Biochemist: An arginine in a target loop lies against the nanobody's CDR3 in our starting model. The target is a uracil-DNA glycosylase-like domain-containing protein from Actinomycetota: MEDALEQLDTLAARVRACTRCDDLLECRRRAVPGKGHPHTRVMVVSWCPEEADEAGDVPAGAGTVERLAASMPALTGPGRDELYVTGLIKCVPRTGGAVRAPRADEQEHCFEYLSREISITTPHWILTVGEETSRFLLRKLFRDLPHREGESLELRVFDNPAFKVVPVATPEEIAGREAREQKAYRDRLRALAQRMGI

The starting nanobody is: EVQLVESGGGVVQPGGSLRLSCVASRIDDGTRYMAWYRQTPGNQRDWLATILNRDRTKYADSVKGRFTVSRDNAKNTVYLQMNSLRPEDTALYYCRDLLFQYWGQGTLVTVSS

Here is the predicted structure of the unmutated complex.
């Protein structure tokens, strides 16, 4: 029986050594794997690593989770150690030194690593941070869902017998709202955390 | 892309047993969340059992204790052992990849005298 921690260590090494996207290989400072509890109940998935994530021994999306904790305190303190934190994309995409959006082919190539992270950790809950992350993963994991273009996905629970996916807003999207709406959103996140047992 | 092929269906008397197989033909390698469903005419597909990584399993109340899901990784095969079959178990049985939501074609199980 292979240890989940050992499988995640092997996967992280594959991520660090990845050369599948020529443009990302040329522009990244280093690939940034996910990190966290090998038997997590809750996985948090961001879009891409931030530039600060490339400098340290932190998972892709670490800074996003830290800022999100202002609205969802369960993501910090003792509960933080129970999480698995990662990005859909494991590299910071750049053009001419400036951060850019990842291309569709880069997204498709990198999804293989996330699918392995999910399979190894078997989370009950997957929080997808931001609209791009959420729409990509729902298209991959809930392919037959009806939806209308522009329809809000925010805090909806999408489930099957194995796991649930919940889209959440980025810290930046929350901060851009009126104070009353920010409070309402934080209250909904607190209720969500209670449902997830964090 | 994943192709899933079920087999092992047939006609069996009440109280009997059958073992269904689901073979995954996979173009790219990976660990899968696999599940069994069944469908009667005019109804939605009902979830029966799930097998996760490290052979963790879950069952619907309607089949718990009678059905067992298992996996042979060397053969890329998931099994559904069905015991103490009843006429209401008559259905088309499907396997499903829950991570990528692929379905098999189904295999028919008929429980009748």
């Amino acid at each position: 029986m292979e240890d989940a921690l050992e499988q995640l260590d092997t996967l992280a090494a594959r991520v660090r050594a990845c050369t599948r996207c020529d443009d990302l290989l040329e522009c990244r400072r280093r690939a940034v794997p996910g990190k966290g509890h090998p038997h997590t109940r809750v996985m948090v998935v961001s879009w891409c690593p931030e530039e600060a994530d490339e400098a340290g021994d932190v998972p892709a999306g670490a800074g996003t989770v830290e800022r999100l904790a202002a609205s969802m305190p369960a993501l910090t303190g003792p509960g933080r150690d129970e999480l698995y934190v990662t990005g859909l994309i494991k590299c910071v995409p750049r053009t001419g030194g400036a951060v850019r959006a990842p291309r569709a082919d880069e997204q498709e190539h990198c999804f293989e690593y996330l699918s392995r992270e999910i399979s190894i950790t078997t989370p009950h809950w997957i929080l997808t941070v931001g609209e791009e992350t959420s729409r990509f993963l729902l298209r991959k994991l809930f392919r037959d869902l009806p939806h209308r273009e522009g329809e809000s996905l925010e805090l909806r629970v999408f489930d099957n017998p194995a796991f649930k996916v919940v889209p959440v807003a980025t810290p930046e999207e929350i901060a851009g709202r009126e104070a009353r709406e920010q409070k309402a959103y934080r209250d909904r996140l607190r209720a969500l955390a209670q449902r997830m047992g964090i | 892309e994943v192709q899933l092929v079920e087999s092992g269906g047939g006609v069996v008397q009440p109280g009997g047993s059958l073992r269904l197989s689901c073979v995954a033909s996979r173009i790219d390698d990976g660990t899968r969340y696999m599940a069994w469903y069944r469908q009667t005419p005019g109804n939605q597909r009902d979830w029966l059992a799930t097998i996760l990584n490290r052979d963790r399993t879950k069952y619907a109340d309607s089949v718990k204790g009678r059905f067992t899901v298992s996996r042979d990784n060397a053969k890329n095969t998931v099994y559904l052992q069905m015991n103490s079959l009843r006429p209401e178990d008559t259905a088309l049985y499907y396997c499903r990849d829950l991570l990528f939501q692929y379905w098999g074609q189904g295999t028919l199980v008929t429980v009748s005298s």

Structural biologist: That arginine is target R143, with both chains numbered sequentially rather than by antibody convention. Every structure and binding effect here comes from computation, not measurement. Each mutant is compared with the parent sequence, the best design up to that point.

Biochemist: What do L98→W and Q101→Y do in CDR3?

Structural biologist: L98 rests on target P161, while Q101 lies along target L141 to R143, hydrogen-bonding to the backbone. The mutant is predicted to bind worse. It has no reliable pose, so crowding by the larger rings is only a guess.

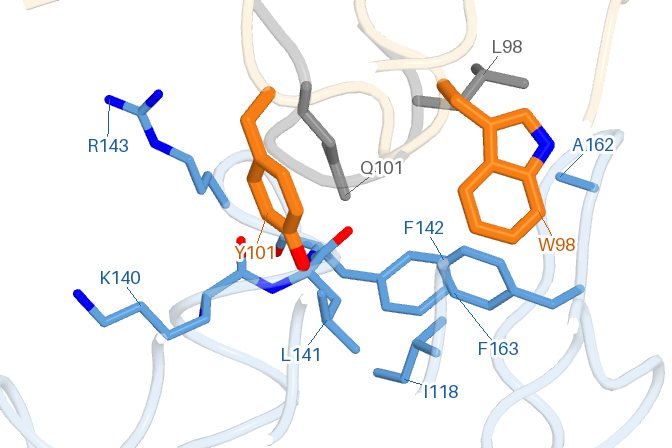
Q101→Y and L98→W, overlaid on the parent's pose near target L141, R143 and A162, with old side chains gray, new ones orange and target residues blue. The close-ups each come from a single predicted structure, whose polar contacts are dashed; some don't hold up in repeat predictions, and the text doesn't count them.

Biochemist: And R54→L in CDR2, with L98→G, F100→W and Y102→E?

Structural biologist: On the target, R54 grazes H39 and the N-terminus, L98 meets P161, F100 covers F111 and S115, and Y102 leans on R143. Predicted affinity falls. The placement becomes uncertain, and no single edit can be blamed.

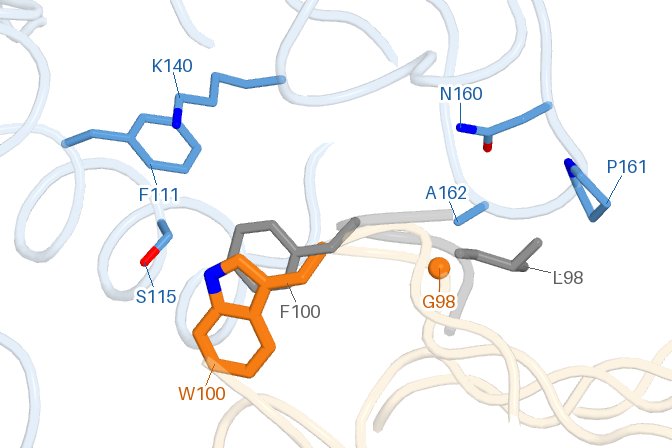
F100→W and L98→G near target F111, S115 and P161.

Biochemist: How about Y33→W in CDR1, with R54→T, R56→K and L98→I?

Structural biologist: Y33 nestles among target I118, T122, A162 and F163, bonding to the I118 backbone. R56 hydrogen-bonds to target T122, and R54 and L98 sit as before. The set is predicted to be deleterious. Again, there is no dependable pose to interpret.

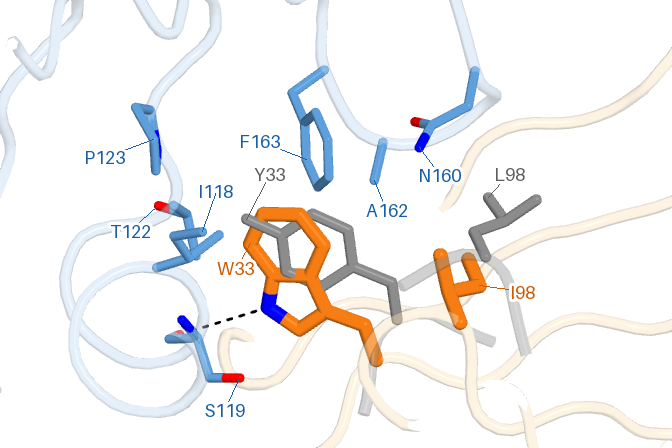
Y33→W and L98→I near target I118, T122 and F163.

Biochemist: Take D28→T, R32→Y, Y33→H and F100→Q.

Structural biologist: D28 and R32 have no lasting contacts, while Y33 and F100 occupy the patches just described. Predicted affinity rises sharply, and this becomes the parent sequence. Y32 reaches target S119, H33 touches target I118, S119 and F163, and Q100 keeps the backbone hydrogen bond to target R143. Smaller, more polar side chains at 33 and 100 may suit these partly polar surfaces, but the edits share the credit.

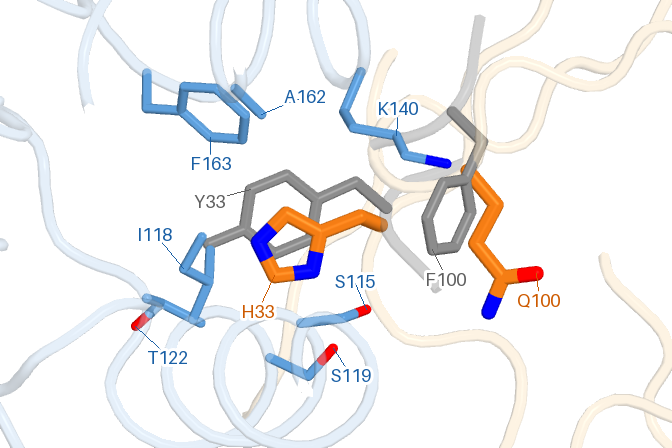
Y33→H and F100→Q near target S115, I118, S119 and F163.

Biochemist: From there, what about Y32→L and Q100→L?

Structural biologist: Y32 lies on target S119, and Q100's backbone bonds to target R143. This pair is predicted to bind worse. L32 loses touch with the target, and L100 meets target F111 without that bond. Either loss could matter.

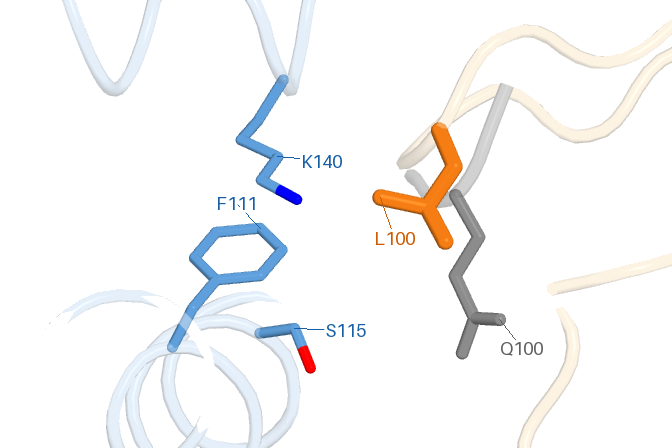
Q100→L near target F111, S115 and K140.

Biochemist: Suppose we combine D29→G, N53→D, R54→S and R56→K?

Structural biologist: On the target, D29 forms a salt bridge with R116, N53 bonds to the S119 and I120 backbone, R54 touches H39, and R56 bonds to T122 and H124. Predicted affinity falls steeply. No trustworthy pose emerges, though aspartate, unlike asparagine, ordinarily cannot donate hydrogen bonds to backbone carbonyls.

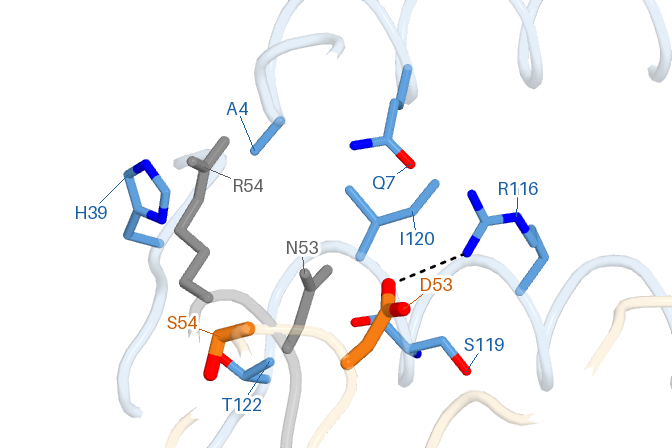
N53→D and R54→S near target H39, S119 and I120.

Biochemist: What happens with K58→S and Q101→S?

Structural biologist: K58 bonds to the backbone of target P161. Q101 bonds to that of target L141 and touches R143. The mutant is predicted to bind better, so both edits are kept. S58 makes no steady contact, S101 hydrogen-bonds to target D144, and L98 gains a backbone bond to target N160. A short side chain at 101 may let CDR3 settle closer, although the edits aren't separated.

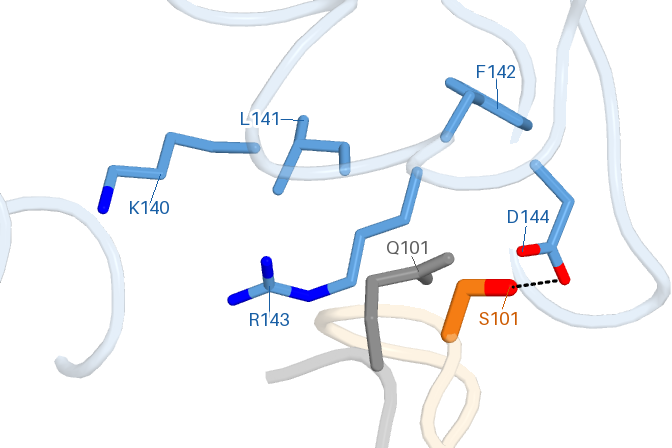
Q101→S near target L141, R143 and D144.

Biochemist: Consider H33→Y, T50→I, N53→V and Q100→F.

Structural biologist: On the target, H33 touches S119 and F163, T50 brushes P161, N53 bonds to the S119 backbone, and Q100 touches F111 and bonds to R143. Together they are predicted to be strongly deleterious. Y33 and I50 add packing, but V53 and F100 forfeit their predecessors' hydrogen bonds. Extra nonpolar contact seems a poor substitute.

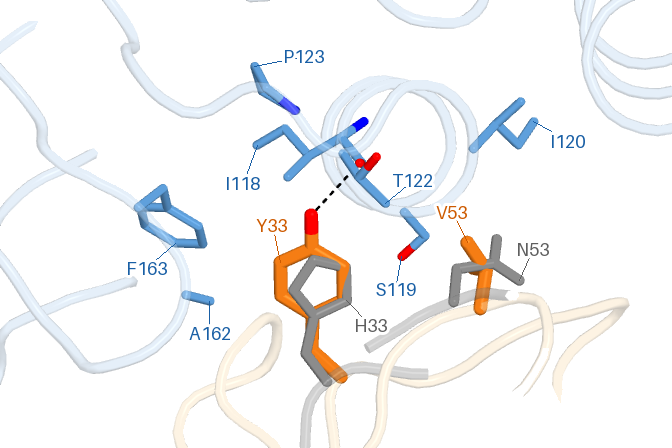
H33→Y and N53→V near target I118, S119, T122 and F163.

Biochemist: And H33→Y alone?

Structural biologist: Starting from the same histidine against target S119 and F163, predicted affinity falls. Tyrosine touches more of the target and bonds to its I118 backbone, but R54 loses a hydrogen bond to target H39, and L98 leaves target A162. The larger ring may unsettle neighboring loops.

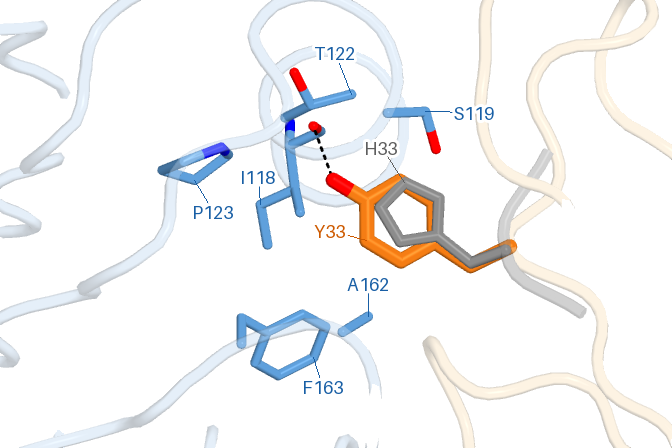
H33→Y near target I118, S119, A162 and F163.

Biochemist: What does D29→Y do in CDR1?

Structural biologist: D29 is salt-bridged to target R116. The edit is predicted to be beneficial and joins the parent sequence. Y29 lies against target S115 and R116, and its backbone bonds to target S119. A ring resting on this helix apparently outweighs the charge pair, which water can readily compete with.

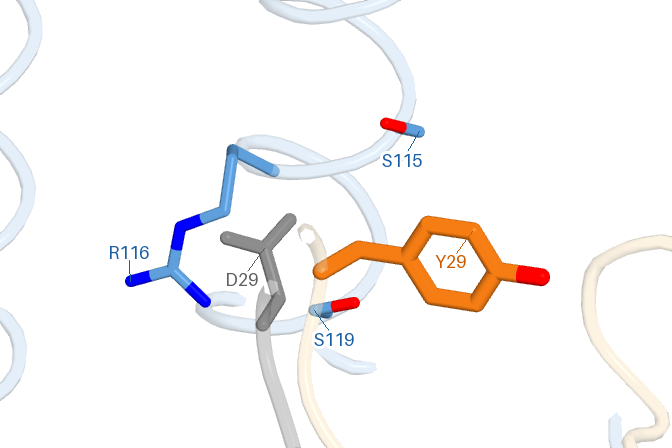
D29→Y near target S115, R116 and S119.

Biochemist: How do Y29→F, H33→F, T57→I and Q100→Y fare?

Structural biologist: Y29 holds that helix, H33 sits among target I118, S119, T122 and F163, T57 has no stable contact, and Q100 touches target F111. The mutant is predicted to bind worse. Y100 bonds to target S115 and F33 adds target A162, but F29 shifts toward target E112 and loses the S119 bond. That shift may contribute.

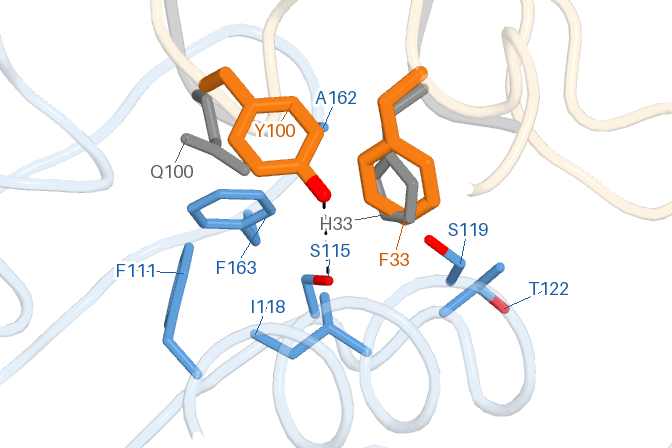
H33→F and Q100→Y near target F111, S115, I118 and F163.

Biochemist: And Y29→F by itself?

Structural biologist: It removes only the hydroxyl from the ring on target S115 and R116. Predicted affinity drops. F29 retains just target S115, and its backbone bond to target S119 disappears. The hydroxyl has no clear partner, so it may help indirectly by positioning the ring.

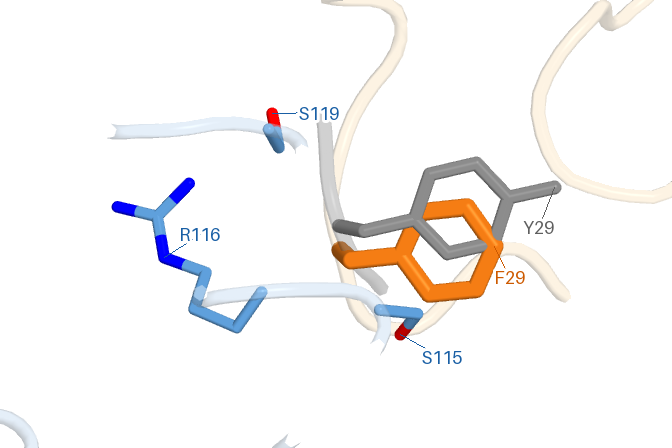
Y29→F near target S115, R116 and S119.

Biochemist: What about H33→Y with S101→Q?

Structural biologist: H33 occupies its usual patch, while S101 touches target F142 and R143 and bonds to D144. Restoring both starting residues is predicted to be highly deleterious. Y33 trades target S119 for A162, Q101 bonds to target L141 and R143 instead of D144, and L98 leaves target N160. Added bulk may displace CDR3.

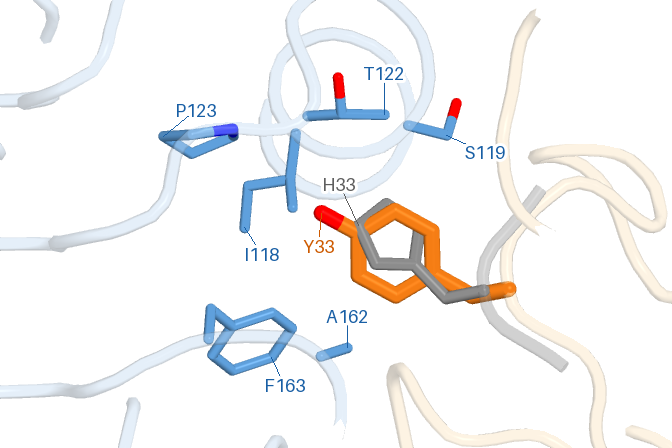
H33→Y near target I118, T122, A162 and F163.

Biochemist: Then Y29→H and N53→S?

Structural biologist: Y29 lies on target S115 and R116, and N53 bonds to the backbone of target S119 and I120 while touching T122. This mutant is predicted to bind worse. Both replacements still bond to target S119 but lose the other contacts, perhaps for lack of reach.

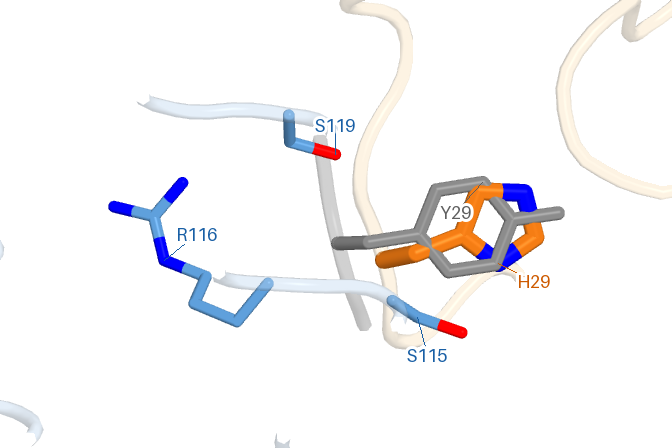
Y29→H near target S115, R116 and S119.

Biochemist: What comes of R96→I in CDR3?

Structural biologist: R96 forms a salt bridge with target D144. Predicted affinity falls a long way. Isoleucine makes no steady contact, and even Y29 loses its hold on target S115 and S119. The charge pair probably helps orient the whole nanobody.

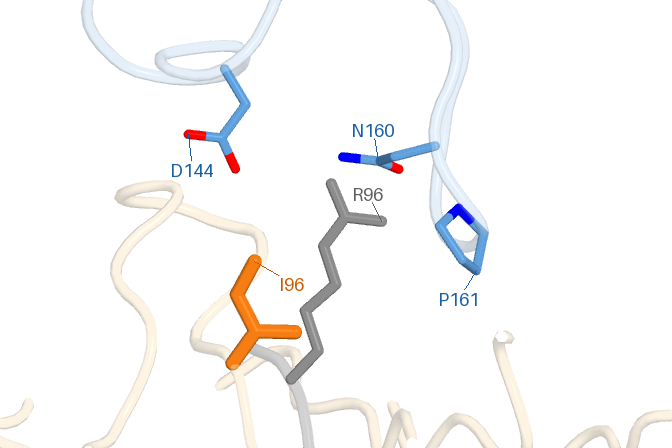
R96→I near target D144, N160 and P161.

Biochemist: And H33→F, D55→G, Q100→Y and S101→Q together?

Structural biologist: D55 has no regular partner. On the target, H33 sits between I118 and F163, Q100 touches F111, and S101 bonds to D144. The combination is predicted to bind much worse. F33 adds target A162, and Y100 and Q101 make new hydrogen bonds, but Y29's bond to target S119 and R56's to target T122 vanish. Larger side chains may gain locally while spoiling the overall fit.

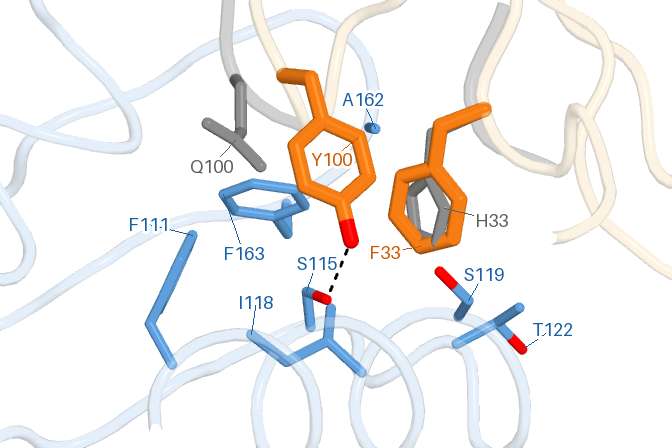
H33→F and Q100→Y near target S115, I118 and F163.

Biochemist: How does S101→F behave?

Structural biologist: The serine sits against target F142 and R143, bonded to D144. The edit is predicted to be severely deleterious. F101 touches target R143 and D144 without a hydrogen bond, and Y29 and N53 lose bonds to the target helix. This charged loop seems to want something small and polar.

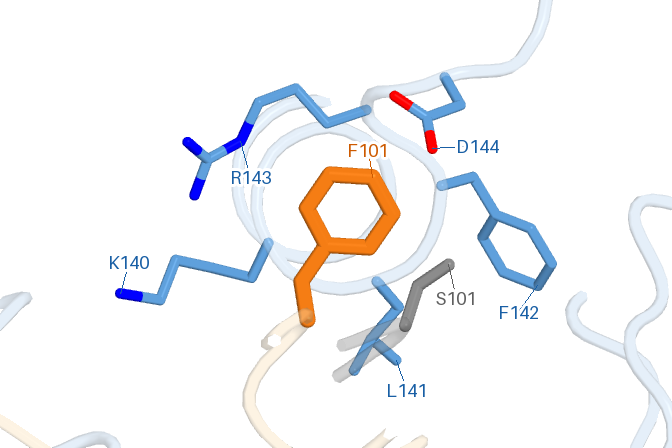
S101→F near target F142, R143 and D144.

Biochemist: What about T31→I in CDR1?

Structural biologist: In this parent sequence, T31 has no persistent target contact. Predicted affinity rises, and the edit stays. I31 has none either. Elsewhere, L52 gains target T122, R56 loses its bond to it, and S101 swaps target D144 for the L141 backbone. These contacts don't explain the gain.

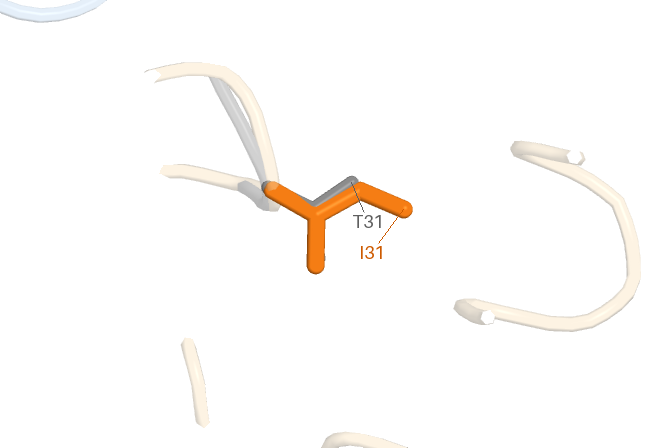
T31→I, with no target residue near enough to be drawn.

Biochemist: Which design comes out best overall?

Structural biologist: That one, which has a confidently modelled interface and is predicted to bind far better than the start. It carries D28→T, D29→Y, T31→I, R32→Y, Y33→H, K58→S, F100→Q and Q101→S: EVQLVESGGGVVQPGGSLRLSCVASRITYGIYHMAWYRQTPGNQRDWLATILNRDRTSYADSVKGRFTVSRDNAKNTVYLQMNSLRPEDTALYYCRDLLQSYWGQGTLVTVSS

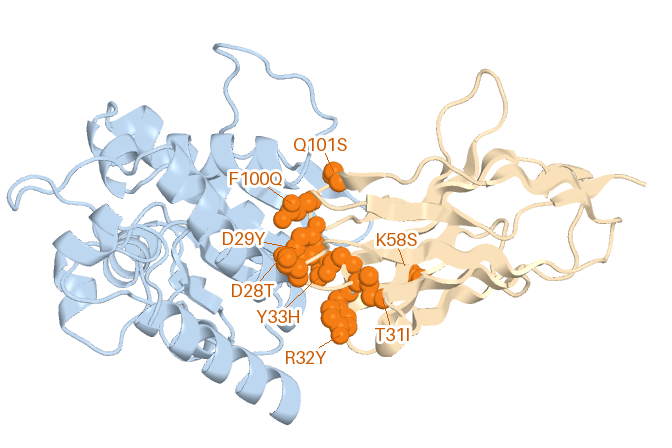
The final complex, with the target pale blue, the binder pale orange and side chains that differ from the start as orange spheres.

Biochemist: So what does this target want from a binder?

Structural biologist: Along the target helix around S115 to S119, the predictions favor tyrosine at binder position 29 and a compact histidine at 33, which also reaches target F163. For the target loop from L141 to D144, they favor arginine at 96 to pair with D144, and a small, polar serine at 101. Glutamine at 100 bonds to target S115 and R143, though it is never changed alone.

The modelled interface also uses polar N53, R54 and R56 against target S119, H39 and H124, respectively. Nonpolar W47, L52, L98 and L99 cover target P161, A162 and I118, while Y102 and W103 bond to target R143 and D144. Their individual contributions remain uncertain, and isoleucine at 31 is favored for unclear reasons.

The predictions argue against phenylalanine at 29, larger rings at 33, removing the charge at 96 and bulk at 101, even when a bigger side chain touches more of the target.